Designing a minibinder for arsenate reductase

The binder covers a patch of arsenate reductase, from a Saprospiraceae bacterium, made up of a loop and the helices on either side. Acidic and hydrophobic side chains alternate along much of the loop. All structures and effects here are predicted; none comes from a binding measurement.

Target: MSELTENPDQLNIYYLPGSETSKQLMALLEESRVPVHTIDLSKDRITPTQVEELLNGLAMQPEELVSKDSPEFKELFPDVDLDTADWLTMIVKHPEIIRRPIAKRGKKVKVIEVPTEILKFIELETY

Starting binder: MSKLERQVKHVEKGIKLFKELREAGIPKDVAKKLIKKFIRLGRDIENEEVFKKGVKLVKNIIEKGFSKEKAEETKKKLEKIFKEELEKEKKENQ

In silico complex, binder last:
Amino acid sequence: MSELTENPDQLNIYYLPGSETSKQLMALLEESRVPVHTIDLSKDRITPTQVEELLNGLAMQPEELVSKDSPEFKELFPDVDLDTADWLTMIVKHPEIIRRPIAKRGKKVKVIEVPTEILKFIELETY
Amino acid sequence: MSKLERQVKHVEKGIKLFKELREAGIPKDVAKKLIKKFIRLGRDIENEEVFKKGVKLVKNIIEKGFSKEKAEETKKKLEKIFKEELEKEKKENQ
């Protein structure tokens, strides 16, 4: 996170290493010529501004960005009730709990459910 | 300390307290209700000494032995202390 200003043409991939979807996605991206900046949710810090940009582009509330079925979520969050502000706070601290992978390019953001979706994302004539 | 860093610290303390209450045998429904109140009010407390006072109140349930009456008394004391401080801080911050 050495740069504070994001290049609007830069493809950013928020991912968690080891998932099958992430492995297939990264393999597809290796075949592409689009420069890729990766954010490793298991070790990289993300800022509140980055989280807000994801939420805005996805049209989600913070609690909708959390992957409640994931092992990362279940390990960290027992049966404790959190509100919207608490979820935003905890996403910044524990980015590994969010839905992933996420592709972001400028203001366009998408949760990648099937790895090949990235191919349509990087063709982006609709920016 | 930034506002976000303080909020993270305070919410994480609440989660840790929940685990401690459960490990000490406090019933899940009692622990959930107490910690929900702790987190909701404690997240935004700026005065760390008041926040620590709230933490001590919750931990006293573990140290002094559980009863439903004591847990409810603790919840009410916590609510009073945190709400009074939040109102004071709101006036100071406009």

The 94-residue binder meets this patch with its first two helices. Each round makes substitutions in the current lead, the best design so far, and is compared with it.

Round 1. Binder R43, on helix 2, forms salt bridges with target D83 and D86. What does R43N do?

Prediction: The variant scores below the starting design, with no reliable pose. Short, neutral asparagine probably cannot replace arginine's reach and charge.

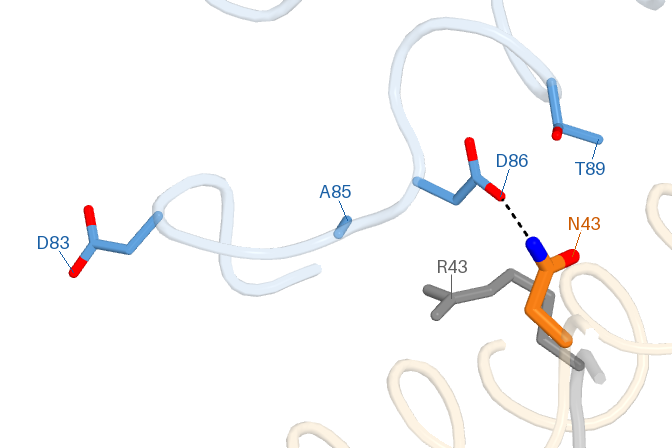
R43N near target D83 and D86, with the old side chain gray, the new one orange and target residues blue. Dashes in these pictures mark polar contacts in a single prediction; only those that persist from model to model count as bonds in the text.

Round 2. On helix 2, binder K32 grazes target D79 and D81, while I39 rests on target L82. How do K32R and I39V fare together?

Prediction: They come out far ahead and are carried forward. R32 hydrogen-bonds to the target's D79 backbone and pairs with D81, although binder K28 loses its salt bridge to D79. V39 touches target L82 and D86. Arginine's broad charged tip and valine's smaller size could both help; their shares are unknown.

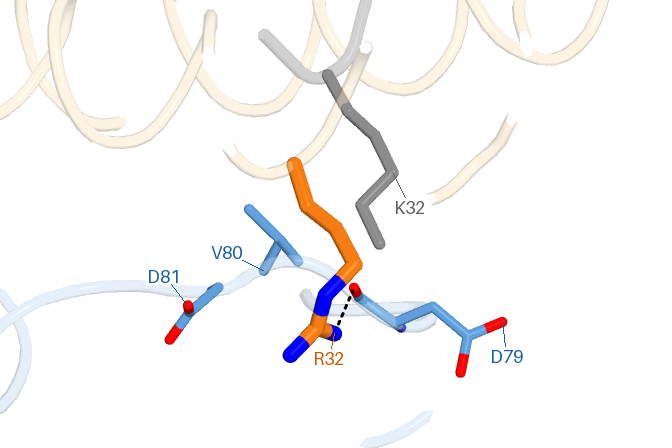
K32R beside target D79, V80 and D81.

Round 3. Binder F18, on helix 1, lies against target D79 and V80; I35, on helix 2, just brushes V80. What follows from F18H with I35H?

Prediction: The pair falls behind the current lead. H35 packs on target V80, but H18 makes little contact, and binder R32 and R40 lose salt bridges to target D81 and D83. Polar rings may suit the surroundings of V80 poorly, though either substitution could be responsible.

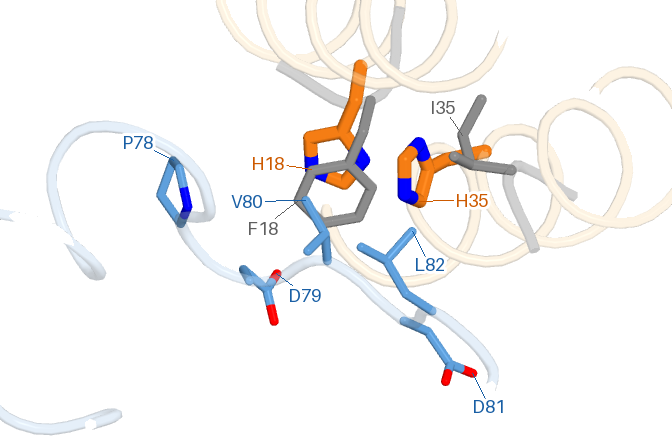
F18H and I35H along the target loop from P78 to L82.

Round 4. Binder I15, on helix 1, packs against target F77. What is the effect of I15V?

Prediction: Predicted binding is greatly improved, and V15 joins the lead. It still touches target F77, while binder V11 gains contact with target D86 and binder K19 hydrogen-bonds to the target's L76 backbone. Removing one carbon may let the helix settle more snugly.

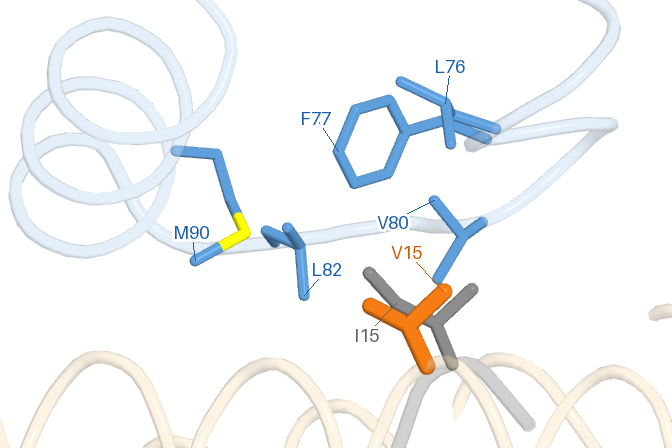
I15V among target L76, F77, V80, L82 and M90.

Round 5. Binder E12, on helix 1, touches target M90 and K93 and hydrogen-bonds to H94; V15 contacts target F77. How does E12K with V15A compare?

Prediction: It scores far below the lead and yields no dependable pose. Reversing a charge near target K93 and stripping away hydrophobic packing are both plausible causes.

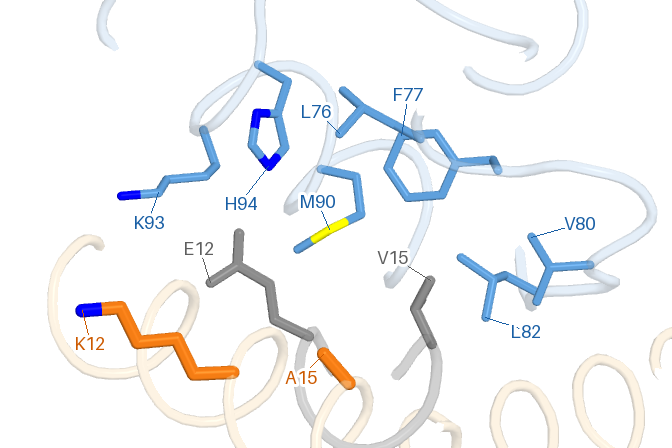
E12K and V15A overlaid on the earlier pose, near target F77, M90, K93 and H94.

Round 6. Binder V39 sits against target L82 and D86. What happens with V39P?

Prediction: The design comes out far behind, and its placement is uncertain. Proline lacks a backbone NH and probably disrupts helix 2.

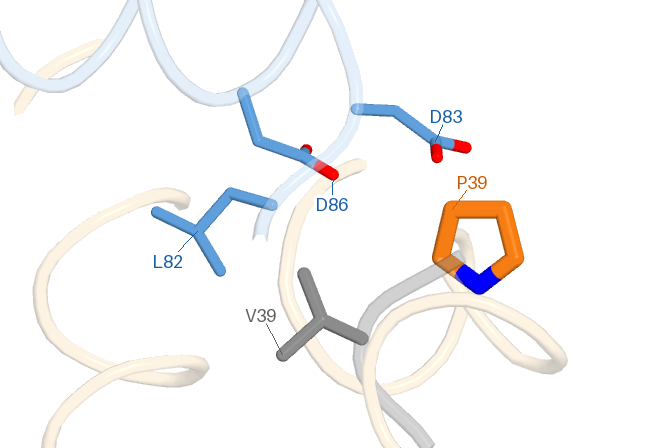
V39P overlaid on the earlier pose, near target L82, D83 and D86.

Round 7. Binder L4, early in helix 1, skims target P48 and T89; E63, on helix 3, has no lasting target contact. What do L4F and E63K bring?

Prediction: The variant scores above the lead and replaces it. F4 packs on target T89 and V92, while K63 makes no consistent contact. The larger ring is the likelier contributor, but a charge effect from K63 cannot be excluded.

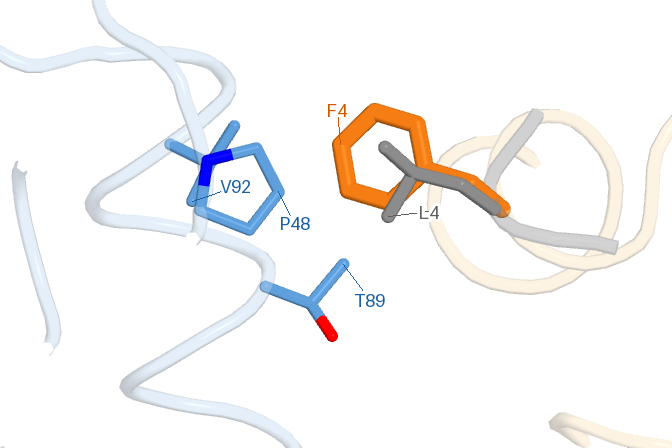
L4F beside target P48, T89 and V92.

Round 8. Binder E12 rests on target M90 and hydrogen-bonds to H94. What comes of E12R?

Prediction: Predicted binding is sharply reduced. The binder takes a different pose, with R12 pairing with target E31. A long, positive side chain seems ill suited to the original spot near target K93 and H94.

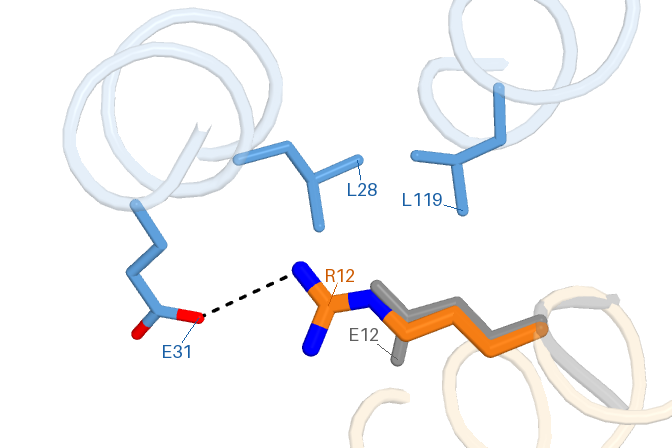
E12R near target L28, E31 and L119, with the old binder overlaid on the new pose.

Round 9. Binder F4 lies on target T89 and V92. How does F4T fare?

Prediction: It ends up behind the lead. T4 keeps no steady hold on the target, probably being too small to span the gap. Since K63 is still present, this supports a role for the ring itself.

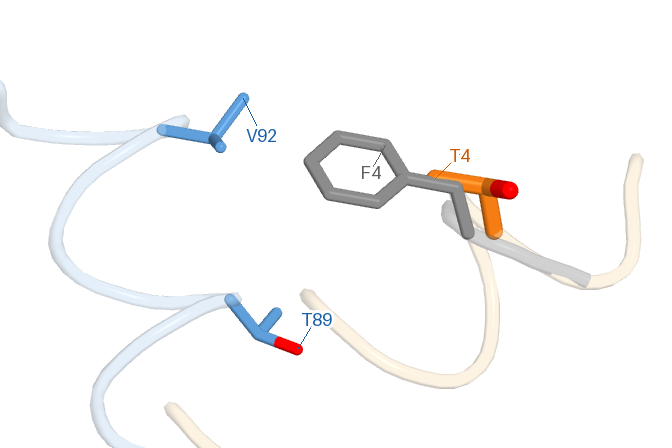
F4T beside target T89 and V92.

Round 10. Binder V39 contacts target L82 and D86, and neighboring R40 forms a salt bridge with target D83. What does V39P do alongside R40K?

Prediction: The pair scores far below the lead. Neither new residue holds a target contact, and binder E12 loses target M90 and H94. V39P alone was already very costly, so little can be concluded about R40K.

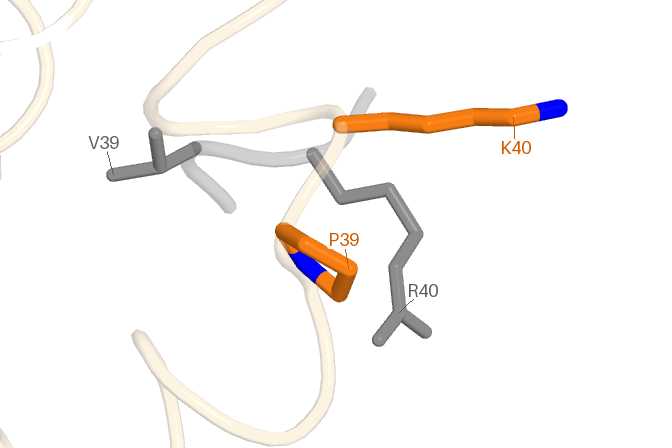
V39P and R40K, with the old binder overlaid on the new pose and no target residue near enough to draw.

Round 11. Binder E12 contacts target M90 and H94. What is the result of E12D, which keeps the charge on a shorter side chain?

Prediction: The variant comes out well behind, by a large margin. D12 only grazes those two residues, and the hydrogen bond disappears. Taken with E12R, this suggests that glutamate's length and charge both matter.

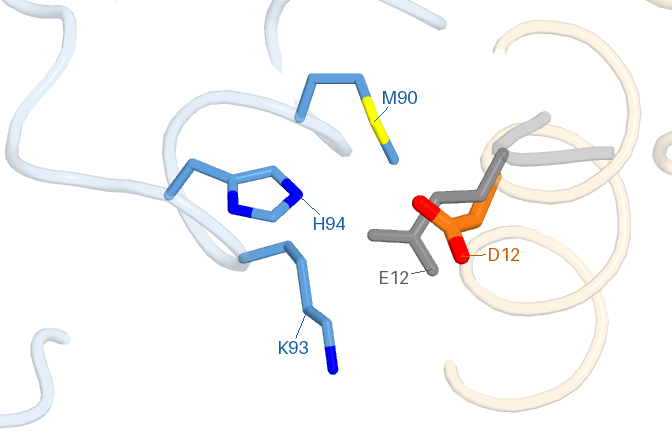
E12D beside target M90, K93 and H94.

Round 12. Binder V11, on helix 1, packs against target D86 and M90. What does V11A change?

Prediction: Predicted binding is greatly reduced, and no convincing pose emerges. Alanine probably leaves a gap where valine fitted against the methionine.

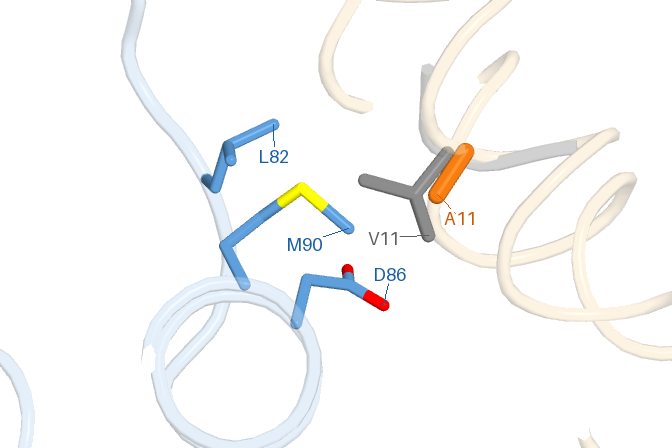
V11A overlaid on the earlier pose, near target L82, D86 and M90.

Round 13. Binder F18 covers target D79 and V80. How does F18L compare?

Prediction: It scores below the lead. L18 touches the same residues and binder R22 gains a salt bridge to target D79, but binder K19 loses its hydrogen bonds to the target's E75 and L76 backbone. The flat ring may seat the loop better.

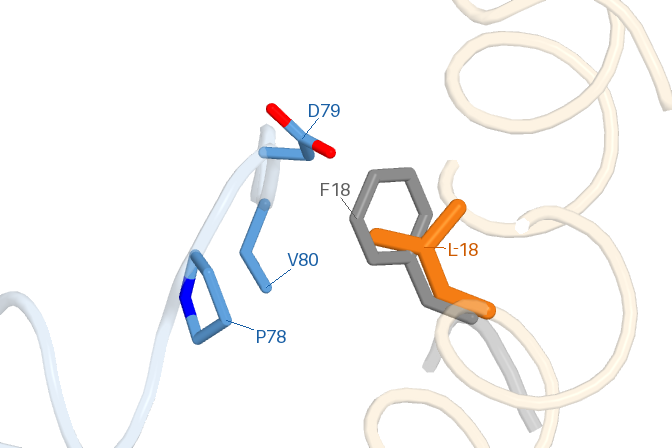
F18L beside target P78, D79 and V80.

Round 14. Binder R32 hydrogen-bonds to the target's D79 backbone and lies against D81. What follows from R32I?

Prediction: The design falls far behind, without a trustworthy pose. Isoleucine offers neither a side-chain hydrogen-bond donor nor a positive charge, which likely matters beside this acidic loop.

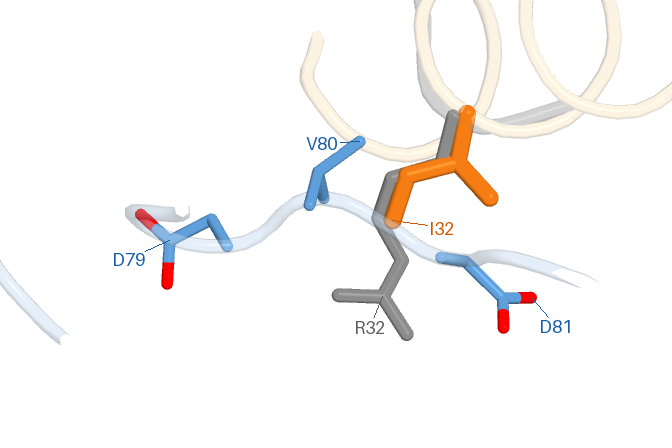
R32I overlaid on the earlier pose, near target D79, V80 and D81.

Round 15. With binder F18 resting on target D79 and V80, what does F18I do?

Prediction: Predicted binding is reduced. I18 keeps both contacts, but binder K19 and R32 lose hydrogen bonds to the target backbone at L76 and D79, respectively. As with leucine, hydrophobicity alone seems insufficient to replace the phenyl ring.

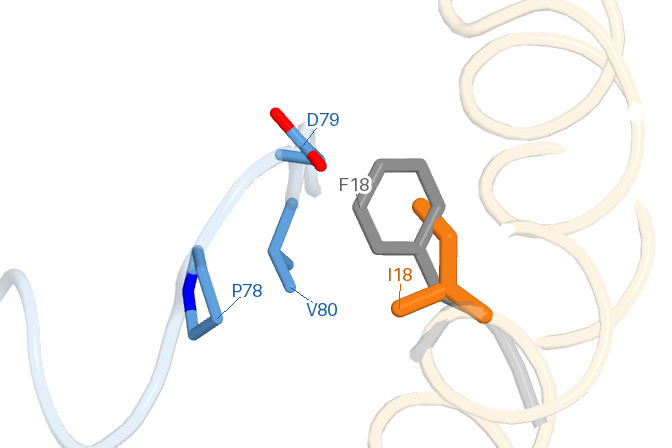
F18I beside target P78, D79 and V80.

Round 16. Binder I35 makes only glancing contact with target V80. What is the effect of I35F?

Prediction: It scores far below the lead. F35 packs on target V80 and L82, but binder R32, K36 and V39 lose packing against target D81, D83 and L82, respectively. The bulky ring may wedge helix 2 away from the loop.

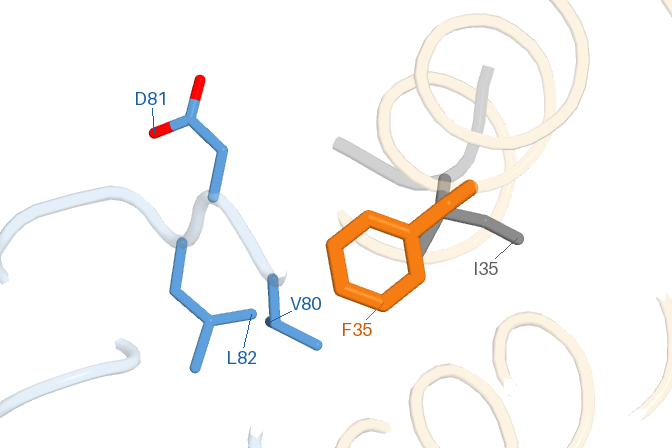
I35F beside target V80, D81 and L82.

The best design is the lead from round 7, carrying L4F, I15V, K32R, I39V and E63K. It comes out far ahead of the start, with a confidently predicted interface.

Final binder: MSKFERQVKHVEKGVKLFKELREAGIPKDVARKLIKKFVRLGRDIENEEVFKKGVKLVKNIIKKGFSKEKAEETKKKLEKIFKEELEKEKKENQ

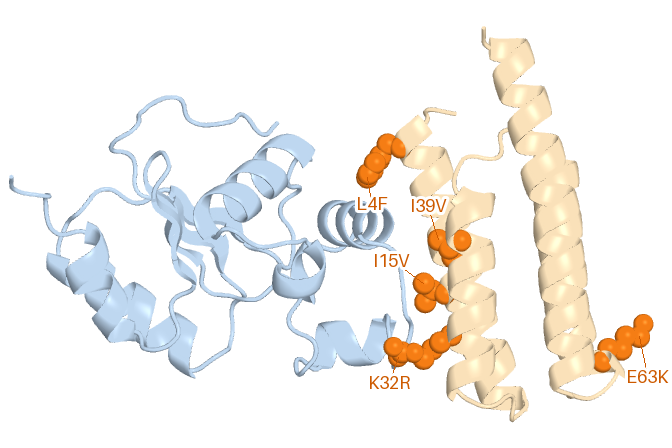
The final complex, with the target pale blue, the binder pale orange and side chains that differ from the start as orange spheres.

On binder helix 1, the predictions favor phenylalanine at 4 against target T89 and V92, valine at 11 against M90, and glutamate at 12 to reach H94. They prefer valine to isoleucine at 15, against target F77, and phenylalanine at 18, over target D79 and V80, with binder K19 bonding to the backbone nearby.

On helix 2, they favor long, positive side chains facing the target's D79, D81, D83 and D86. The evidence is clearest for arginine at 32 and 43; binder K36 and R40 also form salt bridges but were not tested alone. Between them, the preferred design has compact hydrophobic residues, isoleucine at 35 and valine at 39, near target V80 and L82.

The predictions argue against proline at binder position 39, a bulky ring at 35, much smaller side chains at 4 or 11, a shorter or positive residue at 12, and giving up the ring at 18 or the arginines at 32 and 43.